The target is the HicA toxin of a Weeksellaceae toxin-antitoxin system, or possibly one domain of it: MMMKYNDLEISRLIDRLEKLGIVVTDIKSSGFGNMLNFEMTYQLPNNDTSLIINFRRFDIQDIYLHFKQIIKEKV

The starting binder is a nanobody: EVQVVESGGGLVQPGGSLRLSCAASGFTFTFTTNLIAWYRQAPGNQHERVAIISQGGDAPYPDSVKGRFTISRDNAKNTGYLQMNSLKSEDTAVYYCARILFVDGGINRYEYWGQGTQVTVSS

A model of the two together, with the target as the first chain:
Amino acid sequence: MMMKYNDLEISRLIDRLEKLGIVVTDIKSSGFGNMLNFEMTYQLPNNDTSLIINFRRFDIQDIYLHFKQIIKEKV
Amino acid sequence: EVQVVESGGGLVQPGGSLRLSCAASGFTFTFTTNLIAWYRQAPGNQHERVAIISQGGDAPYPDSVKGRFTISRDNAKNTGYLQMNSLKSEDTAVYYCARILFVDGGINRYEYWGQGTQVTVSS
Repeated sequence: MMMKYNDLEISRLIDRLEKLGIVVTDIKSSGFGNMLNFEMTYQLPNNDTSLIINFRRFDIQDIYLHFKQIIKEKV
Repeated sequence: EVQVVESGGGLVQPGGSLRLSCAASGFTFTFTTNLIAWYRQAPGNQHERVAIISQGGDAPYPDSVKGRFTISRDNAKNTGYLQMNSLKSEDTAVYYCARILFVDGGINRYEYWGQGTQVTVSS
């Protein structure tokens, strides 16, 4: 089941990552406004090891580019 | 020690072109992702990202520079470039190159910044 968040930008990131084959299992937020931070738990395609990445709201584009690069290199 | 050095700034007339370079060295660790980004800052303003590119060549642009600026990179030389065409007076700023690295474990993201290169667009 795809995880849904109230934050449109985070929901769009999760949708894009899932289209790359990333399984997002949890996301936690802390702070507020410009200091909003996220801890995302995820699994790479065909791998059930849980991994964690931390990022700020400003990093969302960079996070997507990072995962896109990971998937290109794994294929 | 990691070094990031910009070059290619200068004075140019409106409608002109400049090509900025961003050379980096001194990385001593393994990373998964190395993004090259260009930011600019005019006096009294906050930094504005004008371009970013992944190793694989994905390069989204903001509307303010789309169609005029092109980011590229030479991975073998560890160098990024910003081609700036159709320059306007509002493009006048100090331009900074940033390297954004992602690694496994611990802190996932590292940022390294150059000291900036001045671009002045004036008649």

The site is mostly a helical stretch of the target, from Asp59 to Glu73, bordered by strand residues such as Ile53 and Arg56. Acidic Asp59 and Asp62 lie at one end, Ile63, Leu65 and His66 in the middle, and Lys68, Gln69, Ile70 and Lys72 toward the other end. All structures and binding outcomes here are computed, not measured. Numbering runs sequentially along each chain, without an antibody scheme.

At the start, the binder's framework residue Arg49 and CDR3 residue Arg109 face the acidic end. Its CDR1 loop and Phe102 in CDR3 cover the middle, while CDR2 runs along the helix to the target's lysines. Each trial edits the best design so far and is compared with it.

Trial 1 makes p.Phe102Trp in CDR3 and is predicted to weaken binding. The original phenyl ring rests against the target's Ile53, Asp62, Ile63 and His66, where helix meets strand. With tryptophan there is no reliable model of the complex. Its larger double ring may simply fit this space poorly.

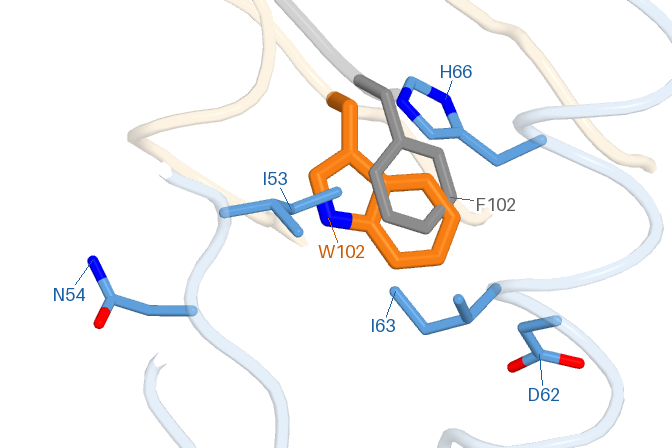
The p.Phe102Trp edit near target Ile53, Asp62, Ile63 and His66, with the old side chain gray, the new one orange and target residues blue. The close-ups each come from a single predicted structure, whose polar contacts are dashed; the text goes by what most predictions agree on, which may be fewer bonds.

Trial 2, p.Gln55Ser in CDR2, ranks lower. Glutamine lies against target Gln69, whereas serine hydrogen bonds to it. The backbone of binder Gly105 also gains a bond to target Tyr42. However, binder Gly56 loses its backbone bond to Gln69, and binder Asn108 leaves target Ile53. The new hydrogen bonds apparently do not repay these losses.

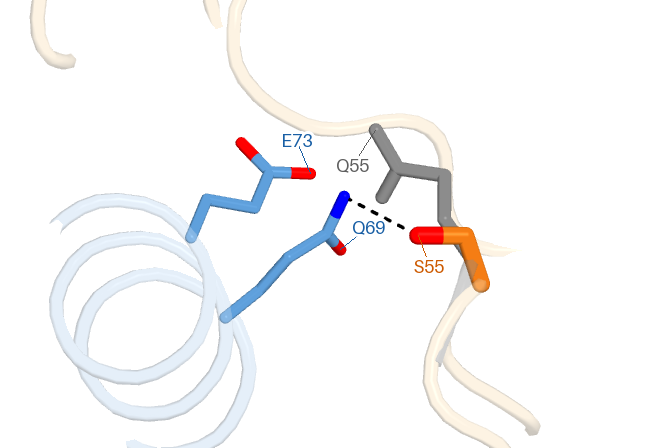
The p.Gln55Ser edit beside target Gln69 and Glu73.

Trial 3 combines p.Thr33Tyr/p.Gly56Ala, and the modelled interaction gets much weaker. Thr33 in CDR1 both touches and hydrogen bonds to target His66, while Gly56 in CDR2 offers its backbone to target Gln69. The variant cannot be placed with confidence. Both edits add bulk at close contacts, so either could be responsible.

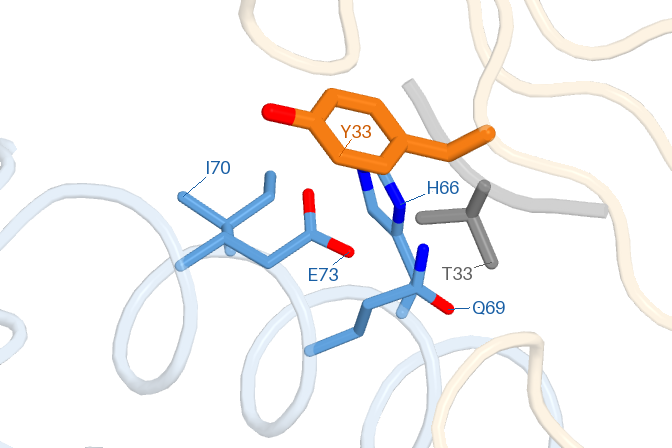
The p.Thr33Tyr edit with target His66, Gln69, Ile70 and Glu73.

In trial 4, p.Asp58Gln/p.Arg109Lys is expected to give a far weaker binder. Asp58 in CDR2 forms salt bridges with target Lys68 and Lys72, as binder Arg109 does with target Asp59 and Asp62. Glutamine removes a charge, while lysine keeps one but lacks arginine's broad, forked tip. The resulting pose is uncertain, and the effects cannot be separated.

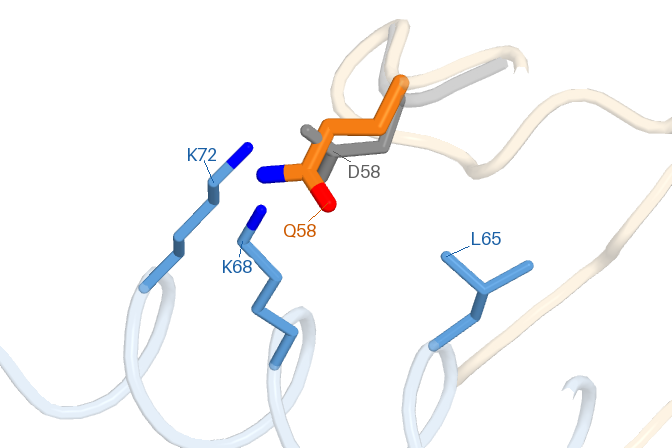
The p.Asp58Gln edit, laid onto the earlier pose, with target Leu65, Lys68 and Lys72.

Trial 5 introduces p.Ile52Val in CDR2 and is predicted to strengthen binding. Both side chains sit against target Leu65, so the contacts do not explain the gain. Valine keeps the branched, hydrophobic character with one carbon fewer and may fit more comfortably. This becomes the best design so far.

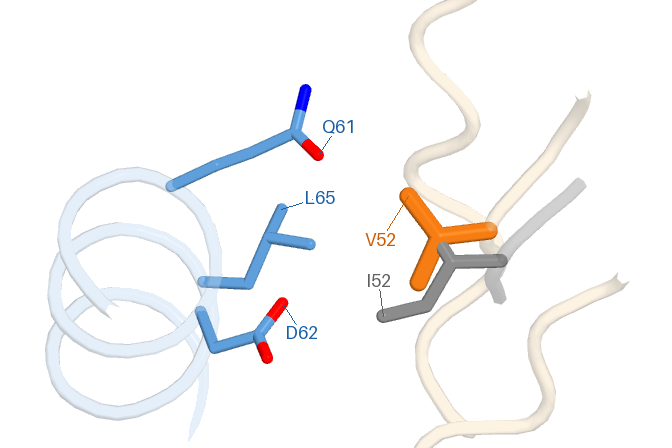
The p.Ile52Val edit facing target Gln61, Asp62 and Leu65.

With p.Thr32Ser in CDR1, trial 6 ranks lower. Threonine presses against target His66, but serine only grazes His66 and Glu73, and binder Gln55 loses its packing against target Gln69. Since serine keeps the hydroxyl, threonine's methyl group is probably the useful part.

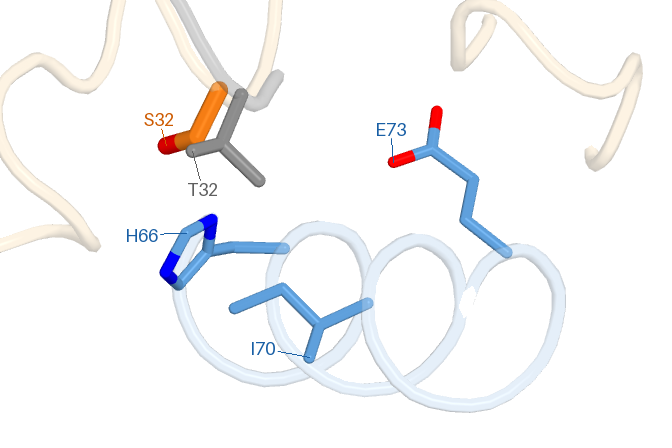
The p.Thr32Ser edit near target His66, Ile70 and Glu73.

Trial 7, p.Thr32Tyr/p.Phe102Arg, is predicted to weaken binding sharply. Both original residues touch target His66, and Phe102 also covers target Asp62 and Ile63. No dependable pose emerges for the variant. Tyrosine may crowd CDR1, or a flexible, charged arginine may be a poor substitute for a ring on this partly hydrophobic surface.

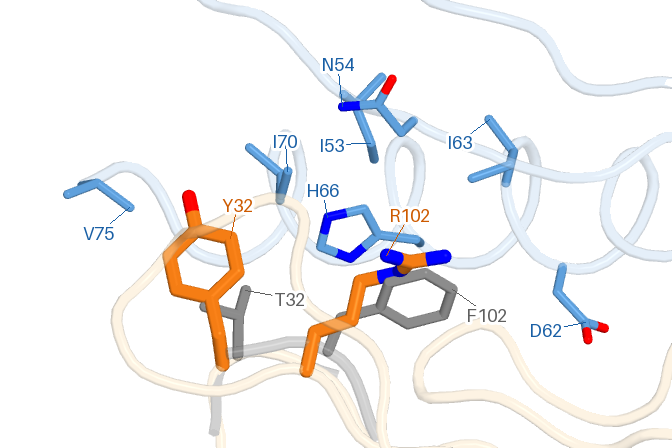
The p.Thr32Tyr/p.Phe102Arg edits, overlaid on the earlier pose, with target residues including Asp62, Ile63, His66 and Ile70.

Trial 8 makes p.Ser54Gly/p.Asp58Leu, both in CDR2, and ranks far lower. Binder Ser54 only brushes target Gln69, but Asp58 pairs with target Lys68 and Lys72, which leucine cannot do. Lost charge pairing is a plausible cause, although glycine could also loosen the loop. The variant's placement is too doubtful to tell.

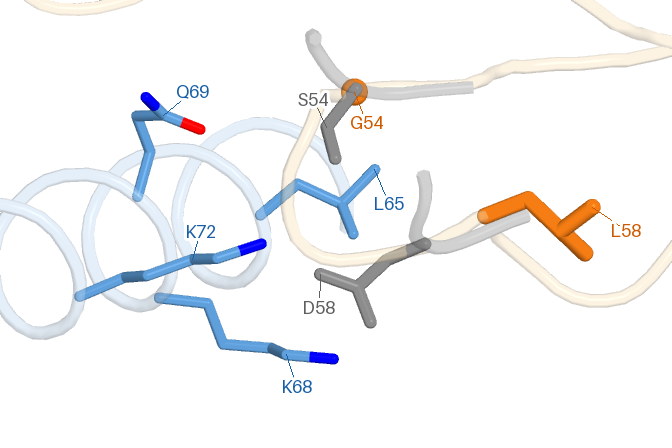
The p.Ser54Gly/p.Asp58Leu edits with target Leu65, Lys68, Gln69 and Lys72.

For p.Asp58Gly/p.Phe102His in trial 9, the modelled interaction gets much weaker. Glycine removes the carboxylate that meets the target's lysines, and histidine offers a smaller, more polar ring to target Asp62, Ile63 and His66. The complex is not reliably modelled, and either edit or both could account for the drop.

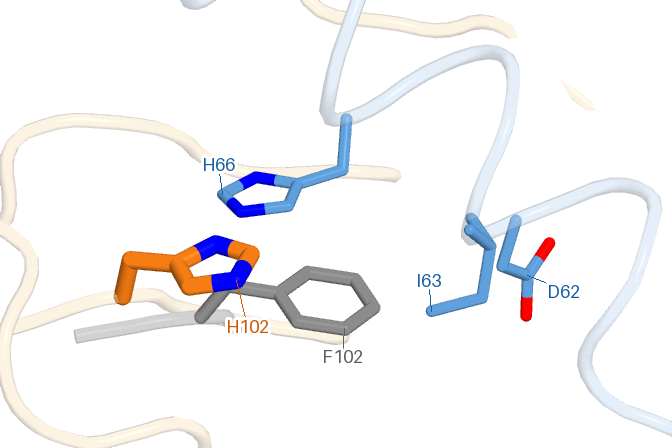
The p.Phe102His edit, set on the earlier pose, with target Asp62, Ile63 and His66.

Trial 10, p.Phe102Tyr, is expected to be a stronger binder. Tyrosine keeps the ring's contacts with target Asp62, Ile63 and His66, and the backbone of binder Gly105 gains a hydrogen bond to His66. The added hydroxyl shows no bond of its own to the target, so it may help indirectly by settling CDR3. Tyr102 is carried forward with Val52.

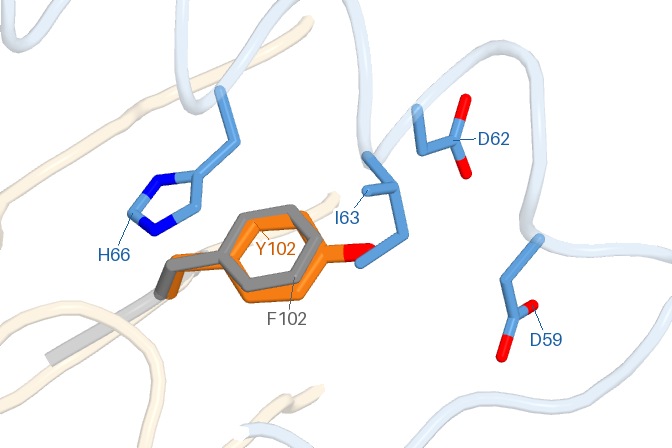
The p.Phe102Tyr edit among target Asp59, Asp62, Ile63 and His66.

Trial 11 makes p.Arg109Ser in CDR3 and is predicted to weaken binding greatly. Arginine lies along target Asp59 and forms salt bridges with it and Asp62. Short, neutral serine cannot replace these, and the variant has no convincing pose. Attraction to the acidic patch seems to outweigh any repulsion between the binder's arginine and nearby target Arg56.

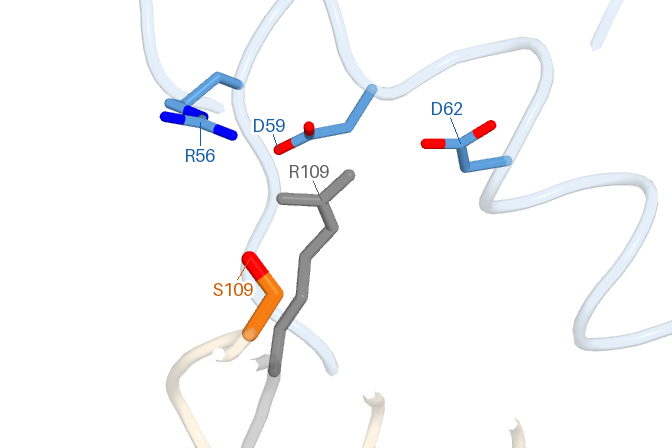
The p.Arg109Ser edit opposite target Arg56, Asp59 and Asp62.

In trial 12, the CDR2 pair p.Gln55Glu/p.Pro60Tyr ranks lower. Glutamate gives up glutamine's packing against target Gln69 and puts a negative charge near target Glu73. Tyrosine touches target Gln61 and Leu65, where proline in the best design so far touches only Leu65. Repulsion may outweigh the wider contact, though neither edit is tested alone.

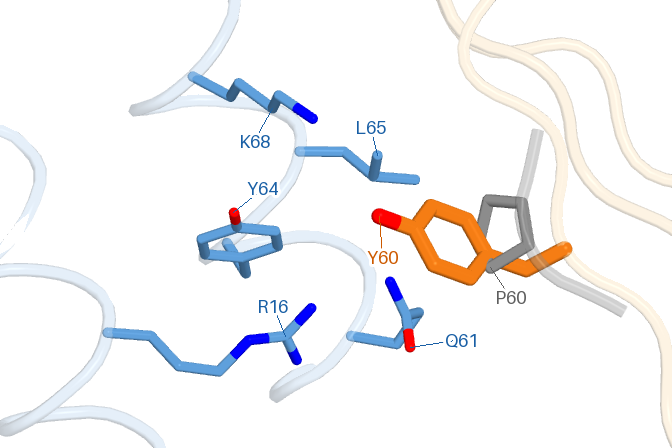
The p.Pro60Tyr edit with target residues including Gln61, Tyr64, Leu65 and Lys68.

Trial 13 applies p.Thr32Ser with Tyr102 now in place, and the modelled interaction gets weaker. Threonine's packing against target His66 and Ile70 gives way to glancing contacts, and binder Gly105 loses its backbone bond to His66. Seeing the same outcome in a second background supports a role for the methyl group.

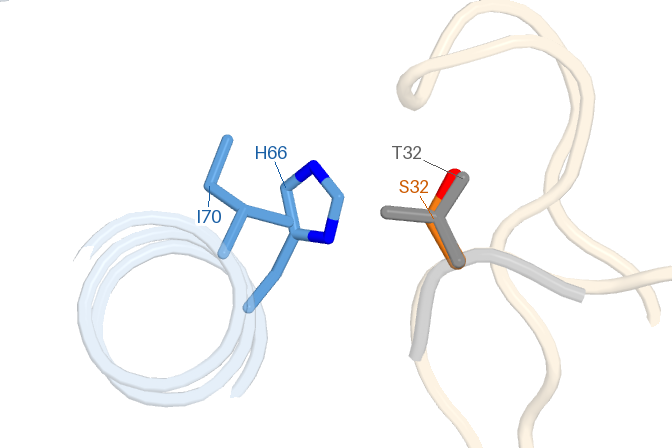
The p.Thr32Ser edit beside target His66 and Ile70.

Trial 14 combines p.Ser54Asn/p.Gly105Leu and ranks higher. In CDR2, serine's faint contact with target Gln69 is replaced by a hydrogen bond from the longer asparagine to the backbone of target Leu65. In CDR3, leucine keeps glycine's backbone bond to target His66 and adds hydrophobic contact with target Ile70. Elsewhere, binder Gln55 gains a backbone bond to Gln69, while binder Leu35 loses contact with Leu65. Either edit could supply the gain, and both enter the best design so far.

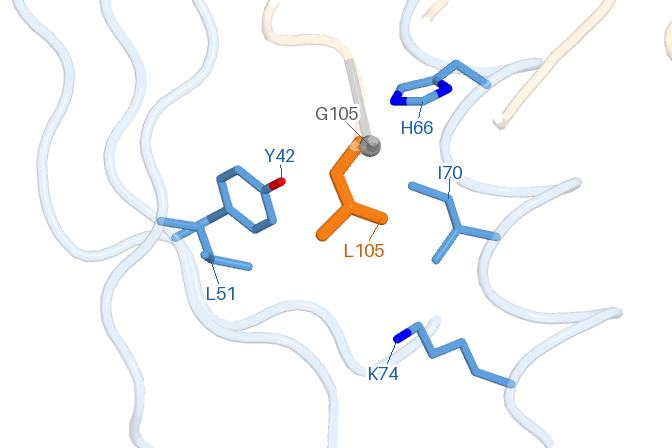
The p.Gly105Leu edit with target residues including Tyr42, Leu51, His66 and Ile70.

Trial 15, p.Asn54Leu, is expected to be a much weaker binder. Leucine is close to asparagine in size, but its side chain cannot hydrogen bond to the backbone of target Leu65. No trustworthy pose results. Since serine is tolerated here too, the position appears to suit a compact polar group.

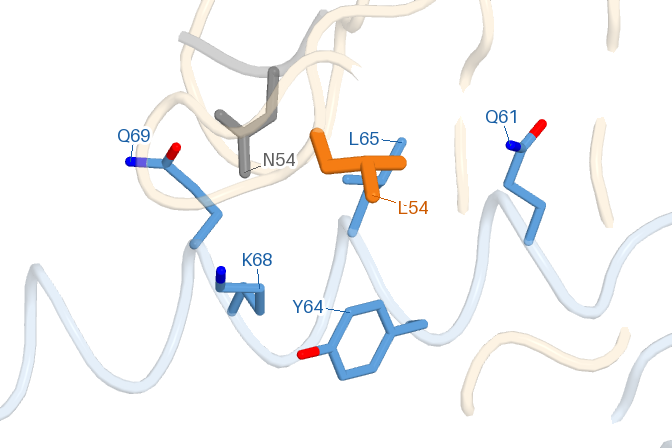
The p.Asn54Leu edit, laid onto the earlier pose, with target residues including Leu65, Lys68 and Gln69.

With p.Gln55Leu/p.Gly56His, trial 16 ranks far lower. In this part of CDR2, Gln55 rests on target Gln69, both backbones bond to it, and Gly56 also bonds to target Lys72. The new arrangement is uncertain. Backbone bonds depend on loop shape, which replacing glycine could distort, but losing the polar glutamine may matter as well.

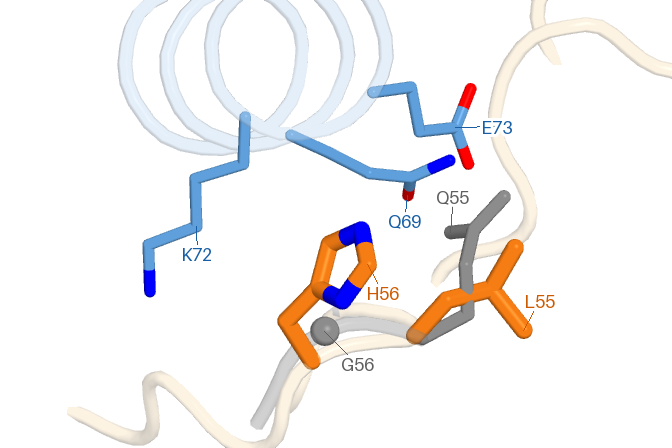
The p.Gln55Leu/p.Gly56His edits near target Gln69, Lys72 and Glu73.

Trial 17 makes p.Tyr102Phe/p.Gly106Glu in CDR3 and is predicted to weaken binding severely. Tyr102 covers target Asp62, Ile63 and His66, while Gly106 skims target Ile53 and His66. The variant cannot be positioned reliably. Phenylalanine undoes an earlier gain but supports a defined pose in earlier designs, so glutamate's bulk or charge probably contributes.

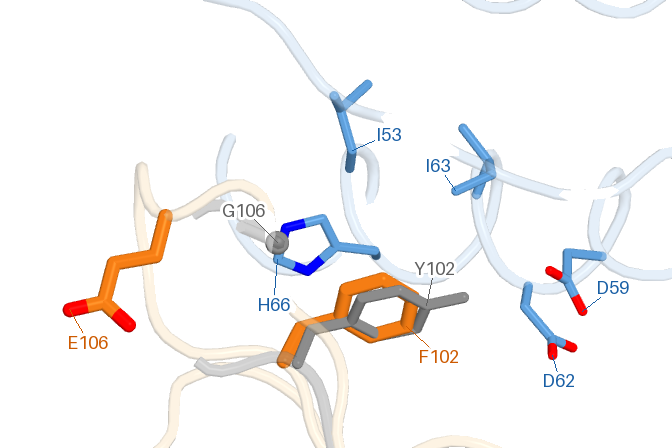
The p.Tyr102Phe/p.Gly106Glu edits with target Ile53, Asp59, Asp62, Ile63 and His66.

In trial 18, p.Ile100Asn in CDR3 makes the modelled interaction much weaker. Isoleucine hardly reaches target Asp62, and the variant's pose is unresolved, so the contacts do not explain the size of the loss. This hydrophobic residue may support the loop from within the binder.

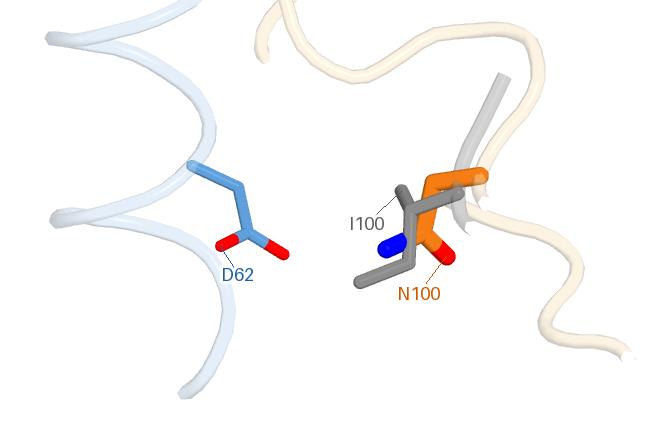
The p.Ile100Asn edit, overlaid on the earlier pose, beside target Asp62.

Trial 19, p.Val52Tyr in CDR2, ranks far lower. Valine fits against target Leu65, whereas tyrosine yields no credible complex. Valine outranks both isoleucine and tyrosine here, which suggests there is little room to spare.

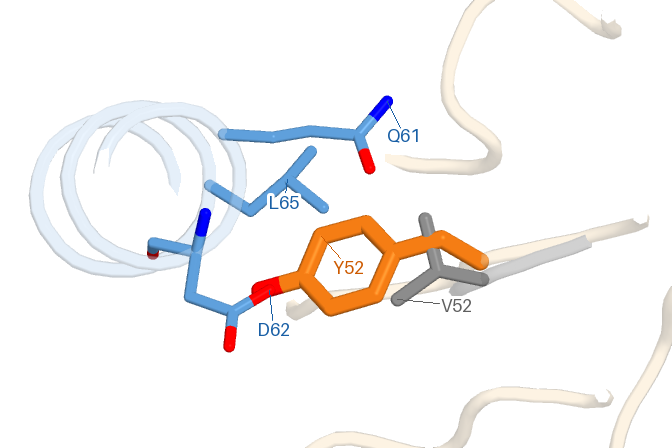
The p.Val52Tyr edit, set on the earlier pose, with target Gln61, Asp62 and Leu65.

The best design overall comes from trial 14 and carries p.Ile52Val/p.Ser54Asn/p.Phe102Tyr/p.Gly105Leu. It ranks far higher than the start, and its interface is predicted with confidence.

Its sequence is: EVQVVESGGGLVQPGGSLRLSCAASGFTFTFTTNLIAWYRQAPGNQHERVAVINQGGDAPYPDSVKGRFTISRDNAKNTGYLQMNSLKSEDTAVYYCARILYVDLGINRYEYWGQGTQVTVSS

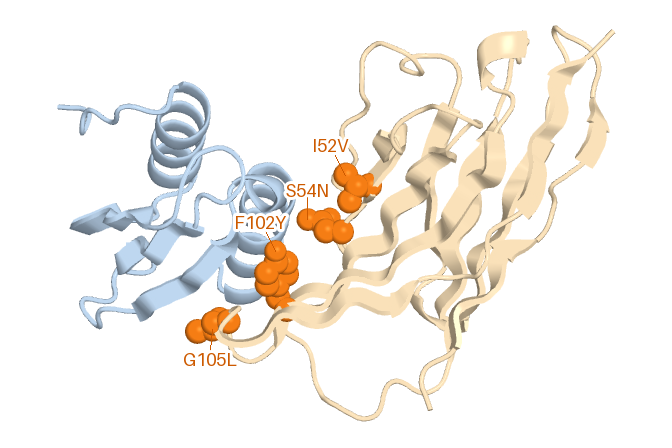
The whole final complex, with the target pale blue, the binder pale orange and side chains that differ from the start as orange spheres.

The predictions favor a binder that matches the charges at both ends of the target's helical site. Binder Arg109 meets target Asp59 and Asp62, and binder Asp58 meets target Lys68 and Lys72. Every variant that replaces either ranks far lower, though Asp58 is only ever changed alongside another position. Binder Arg49 and Glu111, neither of which is varied, add salt bridges to target Asp62 and Arg56 respectively.

Between those ends, the models favor closely sized packing groups: valine at binder position 52 against target Leu65, tyrosine at 102 over target Asp62, Ile63 and His66, and threonines at 32 and 33 beside His66. Asparagine at 54 and leucine at 105 are favored as a pair, reaching the target's backbone and Ile70 respectively. The higher-ranked designs also keep binder Gln55 and Gly56 against target Gln69, and hydrophobic Ile100 in CDR3.

The predictions argue against large rings at binder position 52, tryptophan at 102, leucine at 54, asparagine at 100, and serine at 32, 55 or 109. Less directly, since the evidence comes from paired edits, they discourage added bulk at 32, 33 or 56 and negative charge at 55 or 106.